Sequence changes in a minibinder against a DUF305 domain-containing protein

The target was a DUF305 domain-containing protein from Actinomycetes.

Target sequence: MTALLLVGLLAACQQGPPPPPPPSPATTSQTGYGPTERAFVELAISTGEQAVKLVGLTGRDDLKRNRATELTELRKLLDAPYADNHAGHDMPGMPTDAEIALAATSEEARDQFVRAHLTESLEVLRSAKQAITHPPTAAVVELMERHRTEELAAG

Starting binder sequence: MSRRRELFARLREGLRKYEKYEWARRILREMDRDPNALLEGYQIVYRPKKYGIDAEDAEEMAELFRELLRQ

Modelled complex:
Amino acid sequence: MTALLLVGLLAACQQGPPPPPPPSPATTSQTGYGPTERAFVELAISTGEQAVKLVGLTGRDDLKRNRATELTELRKLLDAPYADNHAGHDMPGMPTDAEIALAATSEEARDQFVRAHLTESLEVLRSAKQAITHPPTAAVVELMERHRTEELAAG
Amino acid sequence: MSRRRELFARLREGLRKYEKYEWARRILREMDRDPNALLEGYQIVYRPKKYGIDAEDAEEMAELFRELLRQ
């Protein structure tokens, strides 16, 4: 009994990684990160998850790489667990399931929907930039805006 | 506090012109309680041709949305 308690204390000093659960919103709140930044990040993640499905049908490695990078940066900004709620939203630049399905069977439709995604999401980023004041979130908006501009120039 | 309420009241008045559209009814119902709906409404009025919004109405509503979003 006593020896096990002493070993337990030593094992506690050598503890492995702590539980991974994300902190509460209050713990991750930053000056200037508010409901607008959270809304942008969540809706941008939903858009990006759909975009990955569409661009995955292309041979454009720049699109695939950039969407993956953007999702990584967006997820770093999350201040609470994200629940995918893109269903029922009419977010400009978000590929729909119907569009993705048609793009899988028609190269012409795929290219049209890719261009629509690029042009419409660029406008979303430009308008969001006018409403976002949190500097780290604004930096991700600018990164995504640059990607759209480069991607449109390349294609 | 009264500024935010005033902005919502003006925005509701502008959106009522578009109540024939499901998107407008959804935004009217949700925008004061769901930040995602508020941002979505802003993005919609930024694309007036796609959503059938008069350009003057869209410009005015975009400003109201932006002021609410920046609070």
């Amino acid at each position: 009994m006593t020896a096990l308690l002493l070993v337990g204390l030593l094992a506690a000093c050598q503890q492995g990684p702590p539980p991974p659960p994300p902190p509460s919103p209050a713990t991750t709140s930053q000056t200037g990160y508010g409901p607008t930044e959270r809304a942008f990040v969540e809706l941008a993640i939903s858009t990006g998850e759909q975009a990955v499905k569409l661009v995955g049908l292309t041979g454009r490695d720049d699109l695939k790489r950039n969407r993956a990078t953007e999702l990584t940066e967006l997820r770093k900004l999350l201040d609470a667990p994200y629940a995918d709620n893109h269903a029922g939203h009419d977010m400009p630049g978000m590929p729909t399931d119907a569009e993705i399905a048609l793009a899988a069977t028609s190269e012409e439709a795929r290219d049209q929907f890719v261009r629509a995604h690029l042009t419409e999401s660029l406008e979303v980023l430009r308008s969001a930039k006018q409403a976002i004041t949190h500097p780290p979130t604004a930096a991700v908006v600018e990164l995504m805006e640059r990607h759209r501009t480069e991607e449109l120039a390349a294609g | 506090m009264s500024r935010r309420r005033e902005l919502f009241a003006r925005l509701r008045e502008g959106l009522r012109k578009y109540e024939k559209y499901e998107w407008a009814r959804r935004i009217l119902r949700e925008m004061d309680r769901d930040p995602n709906a508020l941002l979505e409404g802003y993005q919609i009025v930024y694309r007036p041709k796609k959503y059938g919004i008069d350009a003057e109405d869209a410009e005015e509503m975009a400003e109201l949305f932006r002021e609410l979003l920046r609070q």

All structures and outcomes described here were computed with a structural model, so they are plausible predictions that no measurement has confirmed.

Trial 1. N36I was predicted to bind much more tightly than the starting design. In the binder's third helix, Asn36 had rested against target Ala39 and Leu43 and formed a hydrogen bond with target Glu42. Isoleucine gave up that bond, kept both nonpolar neighbors and reached target His86. Elsewhere, binder Gln43 lost its hold on target Pro92 and Ser127, while binder Arg70 met target Thr133. A hydrocarbon side chain probably suited the alanine and leucine patch better than an amide, which pays a price for leaving water. This variant became the reference, the design on which further changes were made and judged.

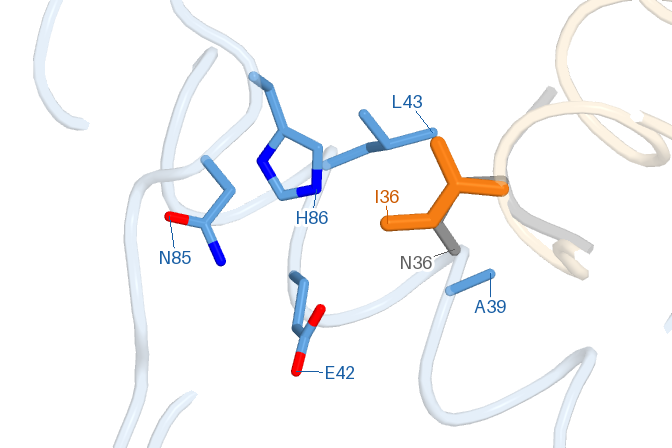
N36I beside target Ala39, Glu42, Leu43 and His86, with the old side chain in gray, the new one in orange and target residues in blue. Here and below, any dashes link polar atoms that lie close in one sampled model; only those that persist from model to model count as bonds in the text.

Trial 2. L39M left predicted binding essentially unchanged. Binder Leu39, one turn along the third helix from Ile36, had lain against target Ala39, Phe40 and Leu43, and methionine covered the same residues. Neighboring contacts shifted a little, but one nonpolar side chain apparently stood in for another of similar size. The reference kept its leucine.

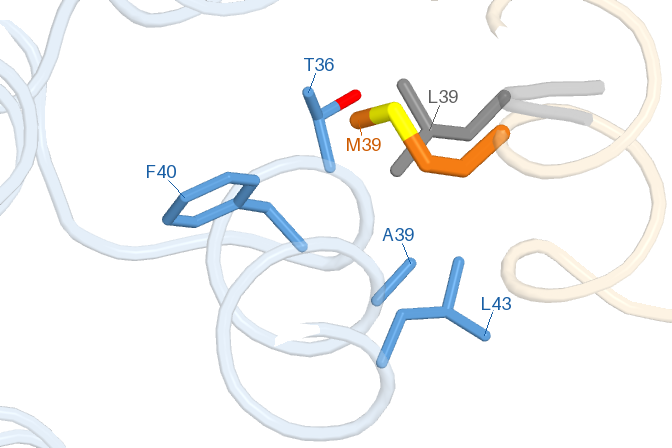
L39M with target Thr36, Ala39, Phe40 and Leu43.

Trial 3. R66M was computed to be strongly unfavorable. Arg66, in the binder's fourth helix, had hydrogen-bonded to target Gln130. Methionine touched target Gln130 and Ala131 but offered no such bond. Binder Tyr42 also lost its hydrogen bond to the backbone of target Ser127, and binder Arg70 no longer lay against target Ala131 and Thr133. These scattered losses suggested that a polar group at position 66 helped seat this whole side of the binder. The change was dropped.

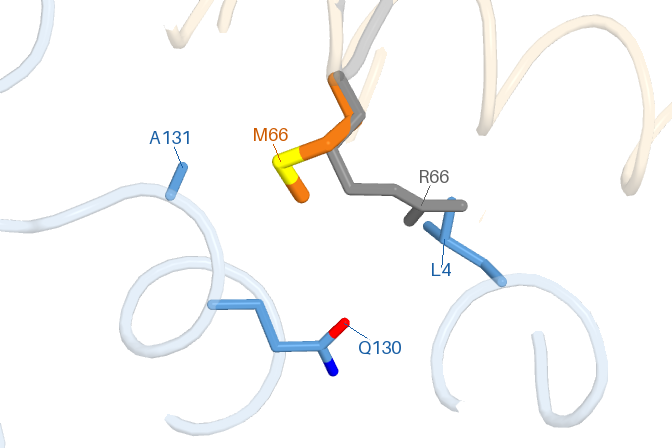
R66M near target Gln130 and Ala131, with the old binder superimposed on the new pose.

Trial 4. L69F/R70W greatly reduced predicted binding. At the end of the binder's fourth helix, Leu69 had contacted target Thr36 and Ala131, with a backbone hydrogen bond to the threonine, while binder Arg70 had bonded to the backbone of target Gln130. The variant could not be placed reliably on the target, so its contacts were unknown. Two bulky rings may have been hard to accommodate, but neither change could be blamed individually. The reference stayed as it was.

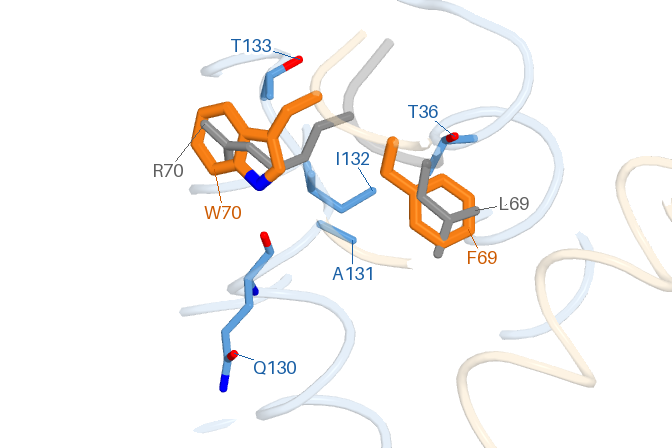
L69F/R70W laid onto the earlier design's pose, near target Thr36, Gln130, Ala131 and Thr133.

Trial 5. For I36S, the predicted effect was strongly negative. Binder Ile36 had covered target Ala39, Leu43 and His86, whereas the serine variant gave no trustworthy bound arrangement. Serine is small and polar, and would be expected to shield little of that surface. Together with the comparison to asparagine, this pointed to a need for nonpolar bulk at position 36. Isoleucine was retained.

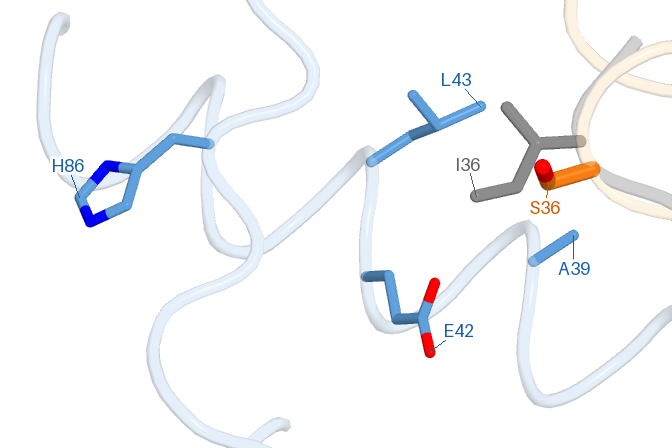
I36S with target Ala39, Glu42, Leu43 and His86.

Trial 6. Q43F/Y46G was predicted to be beneficial. Both positions lay in the binder's third helix. Gln43 had leaned only on target Val124, but phenylalanine spread across target Leu43, Met91, Pro92, Val124, Ser127 and Ala128. Glycine made no lasting contact, giving up binder Tyr46's contact with target Ser127 and its hydrogen bond to target Gln130. Nearby, binder Ile36, Glu40 and Tyr51 gained contacts. Filling a largely nonpolar hollow with an aromatic ring was a plausible source of the gain, although neither change was tested alone. Both were carried forward in the new reference.

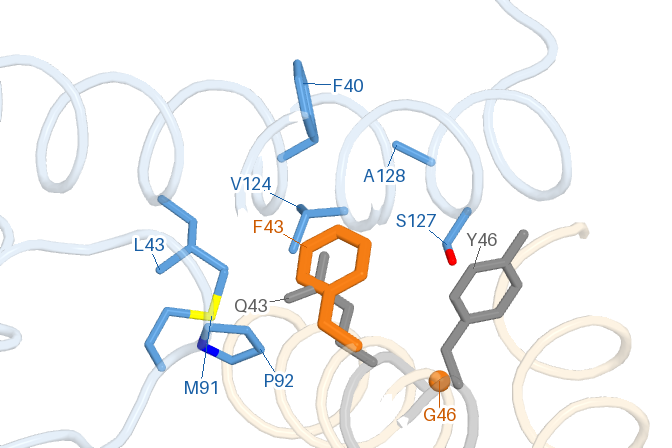
Q43F/Y46G among target Phe40, Leu43, Met91, Pro92, Val124, Ser127 and Ala128.

Trial 7. A55P was predicted to be neutral. Neither alanine nor proline at this site in the binder's fourth helix made a persistent contact with the target. Proline often disrupts helices, but it is more easily tolerated near their beginnings, which may have applied here. The change was not adopted.

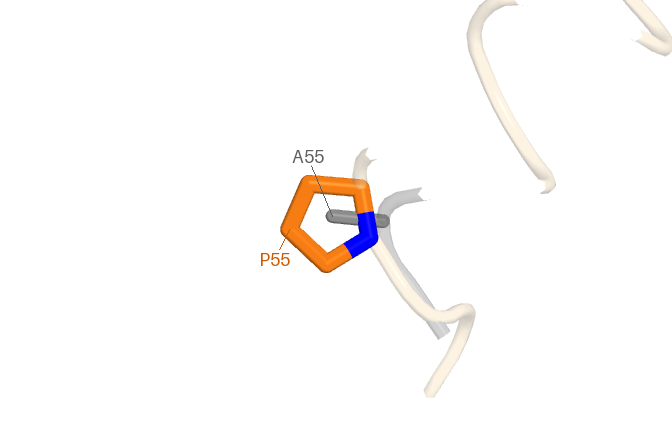
A55P in the binder, with no target residue near enough to be drawn.

Trial 8. L39V/Y51W was predicted to bind far more weakly than the reference. Valine at binder position 39 still met target Ala39 and Leu43 but fell short of target Phe40. Tyr51, in the loop after the binder's third helix, had lain against target Asp90 and Pro92 and hydrogen-bonded to both the side chain and backbone of the aspartate. Tryptophan only grazed that aspartate, perhaps because its larger ring lacks tyrosine's hydroxyl. The trial did not separate the two effects, and neither change was kept.

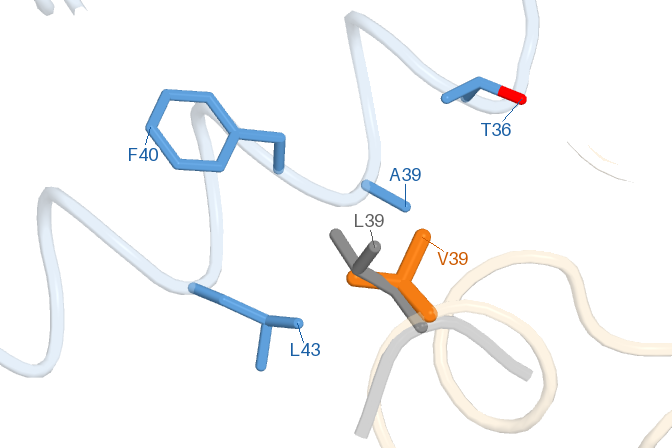
L39V with target Thr36, Ala39, Phe40 and Leu43.

Trial 9. With R26D/Q71A, predicted binding stayed about the same. Arg26, in the binder's second helix, had touched target His89, and aspartate let that contact go. Position 71, at the binder's C terminus, had no stable target partner as either glutamine or alanine. Tolerance of even a charge reversal suggested that position 26 was peripheral. The reference was retained.

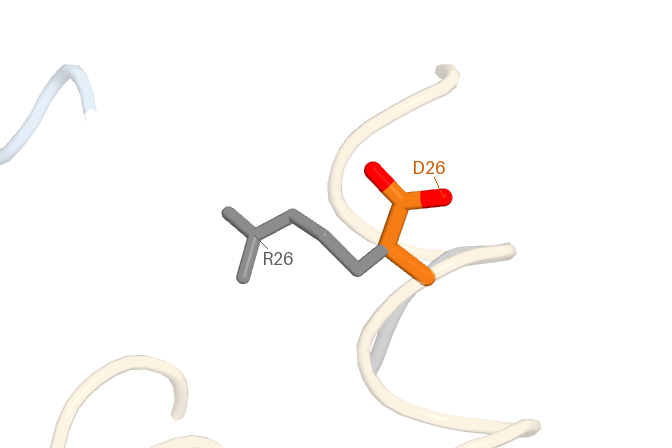
R26D with the old binder superimposed on the new pose and no target residue close enough to show.

Trial 10. R26Q had no appreciable predicted effect. Glutamine merely brushed target His89, against which binder Arg26 had rested. This single change supported the inference that the arginine's contact contributed little: being at an interface does not always make a residue important to it. Arg26 remained in the reference.

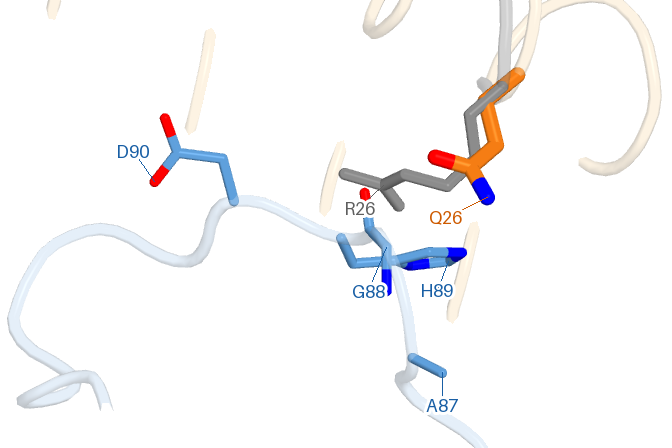
R26Q near target Ala87, Gly88, His89 and Asp90.

Trial 11. R70E was predicted to be deleterious. Binder Arg70 had hydrogen-bonded to the backbone of target Gln130 and lain against target Ala131, but glutamate kept only a glancing contact with Gln130. Arginine can donate a hydrogen bond to a backbone carbonyl, whereas the shorter, negatively charged glutamate cannot, which probably accounted for the loss. The change was set aside.

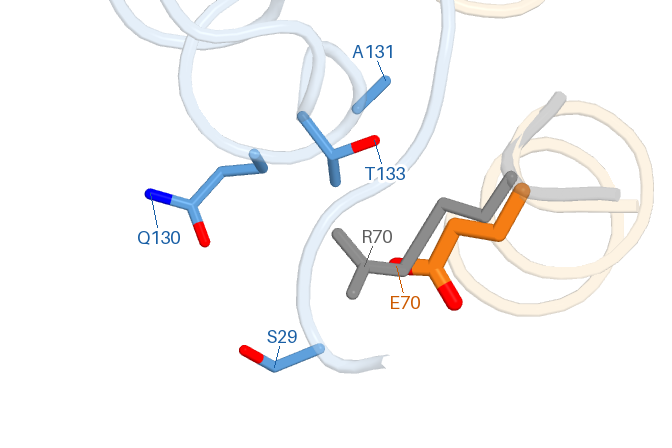
R70E near target Gln130, Ala131 and Thr133.

Trial 12. R66H was computed to be neither favorable nor unfavorable. Like binder Arg66, histidine contacted target Gln130 and formed a hydrogen bond with it, now through the target's backbone. Binder Arg70 also regained contact with target Thr133. The contrast with methionine suggested that polar character mattered more at position 66 than arginine's length or full charge. The reference kept arginine.

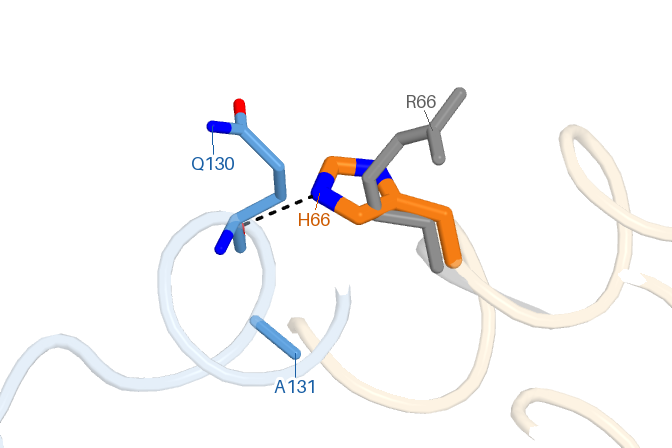
R66H beside target Gln130 and Ala131.

Trial 13. R47Q improved predicted binding. Arg47, in the loop following the binder's third helix, had touched target Pro92 and formed salt bridges with target Glu120 and Glu123. Glutamine stayed against all of them and exchanged the salt bridges for a hydrogen bond to the backbone of Glu120. Binder Tyr42 gained contact with target Ala131, while binder Arg26 and Tyr51 drew away from target His89 and Asp90, respectively. Exposed salt bridges often yield little because their charges are already well solvated, so a shorter, neutral side chain may have fitted at lower cost. This variant became the reference.

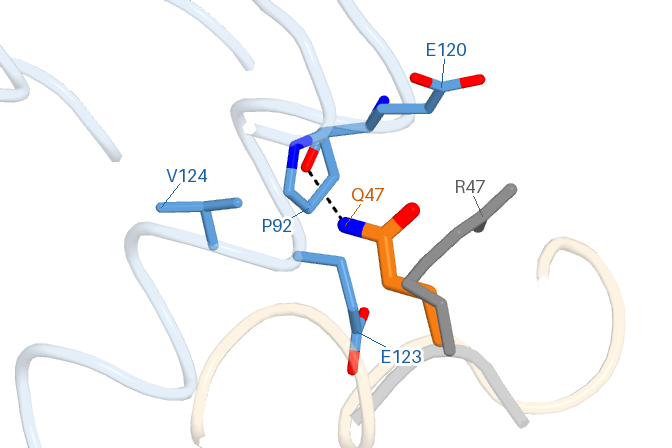
R47Q with target Pro92, Glu120, Glu123 and Val124.

Trial 14. The predicted effect of L39I was neutral. Isoleucine at binder position 39 kept leucine's contacts with target Ala39 and Phe40 but not with target Leu43, while binder Phe43 reached target Phe40. The nonpolar contacts seemed able to redistribute without penalty. Binder Arg66 also lost its hydrogen bond to target Gln130, so loss of that bond alone was unlikely to explain trial 3. The reference did not change.

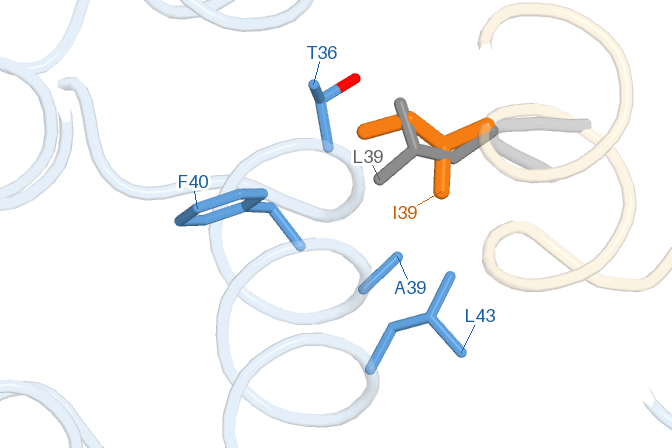
L39I beside target Thr36, Ala39, Phe40 and Leu43.

Trial 15. K50F was computed to be unfavorable. Binder Lys50, in the same loop as Gln47, had formed a salt bridge with target Glu120, which phenylalanine scarcely reached. Binder Ile44 picked up a contact with target Pro92, and binder Arg66 lost its hydrogen bond to target Gln130. An aromatic ring was probably a poor partner for the carboxylate, particularly now that position 47 no longer supplied a positive charge. Lysine was kept.

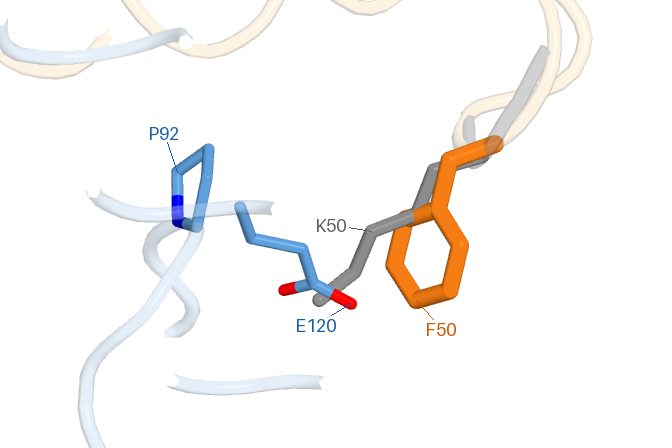
K50F near target Pro92 and Glu120.

Trial 16. L39M, this time made in the reference carrying Phe43, Gly46 and Gln47, again left predicted binding unchanged. Methionine preserved leucine's contacts with target Ala39, Phe40 and Leu43 and added one with target Thr36. The extra reach brought no evident advantage, and the change was not carried forward.

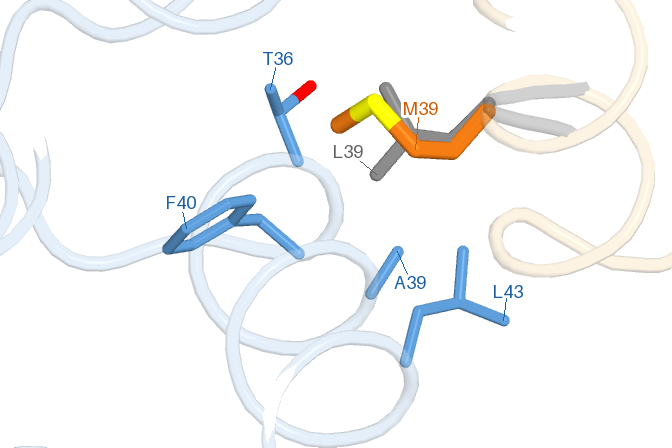
L39M among target Thr36, Ala39, Phe40 and Leu43.

Trial 17. L39A/Q47N was predicted to bind about as tightly as the reference. Alanine at binder position 39 lost target Phe40 and only skimmed target Ala39 and Leu43. Binder Asn47 stayed against target Pro92 and Glu120, but lacked glutamine's backbone hydrogen bond and its contact with target Glu123. New contacts from binder Phe43, Lys50 and Tyr51 to target Phe40, Pro92 and Asp90, respectively, may have compensated. Neither that hydrogen bond nor a large residue at position 39 appeared essential, which made Y51W the likelier, though unproven, cause of the loss in trial 8. The reference stood.

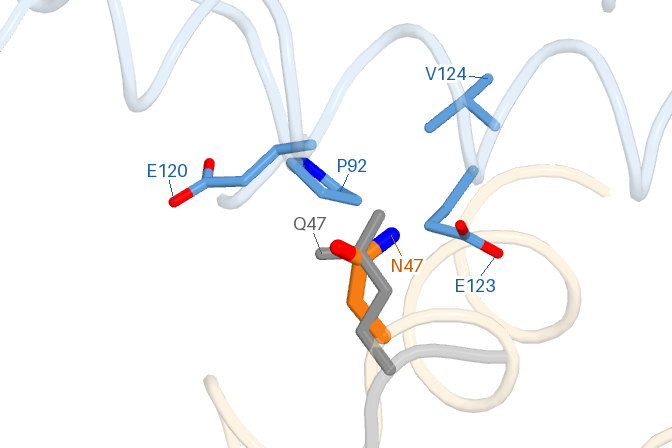
Q47N with target Pro92, Glu120, Glu123 and Val124.

The best design overall was the reference from trial 13, which carried N36I/Q43F/Y46G/R47Q and was predicted to bind much more tightly than the starting design.

Final binder sequence: MSRRRELFARLREGLRKYEKYEWARRILREMDRDPIALLEGYFIVGQPKKYGIDAEDAEEMAELFRELLRQ

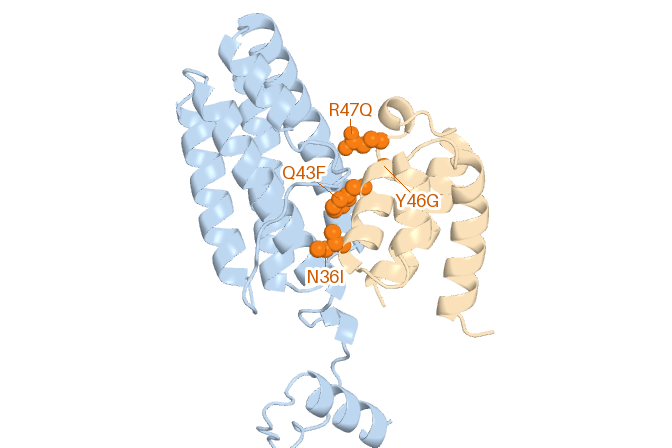
The whole final complex, with the target in pale blue, the binder in pale orange and the side chains that differ from the start as orange spheres.

For this target, the predictions favored a nonpolar center on the binder's third helix. The clearest preference was for isoleucine at position 36, against target Ala39 and Leu43. Phenylalanine at binder position 43 covered target Met91, Pro92, Val124, Ser127 and Ala128, although its predicted benefit was seen only together with Gly46. Binder position 39 accepted leucine, methionine or isoleucine, and even alanine alongside Asn47. Binder positions 26, 55 and 71 were indifferent to the changes tried.

Around that center, the predictions favored polar side chains matched to their partners. In the binder's loop, these were a neutral amide in preference to arginine at position 47, lysine at 50 facing target Glu120, and probably tyrosine at 51 beside target Pro92. In the binder's fourth helix, they were arginine or histidine at 66 and arginine at 70, both directed at target Gln130. Binder Glu40, Tyr42 and Leu69 also made hydrogen bonds, to target His89, Ser127 and Thr36, respectively, but none was varied alone. The changes to avoid, by these predictions, were small polar residues at binder position 36, nonpolar replacements at 50 or 66, a negative charge at 70, and the pairs L39V/Y51W and L69F/R70W.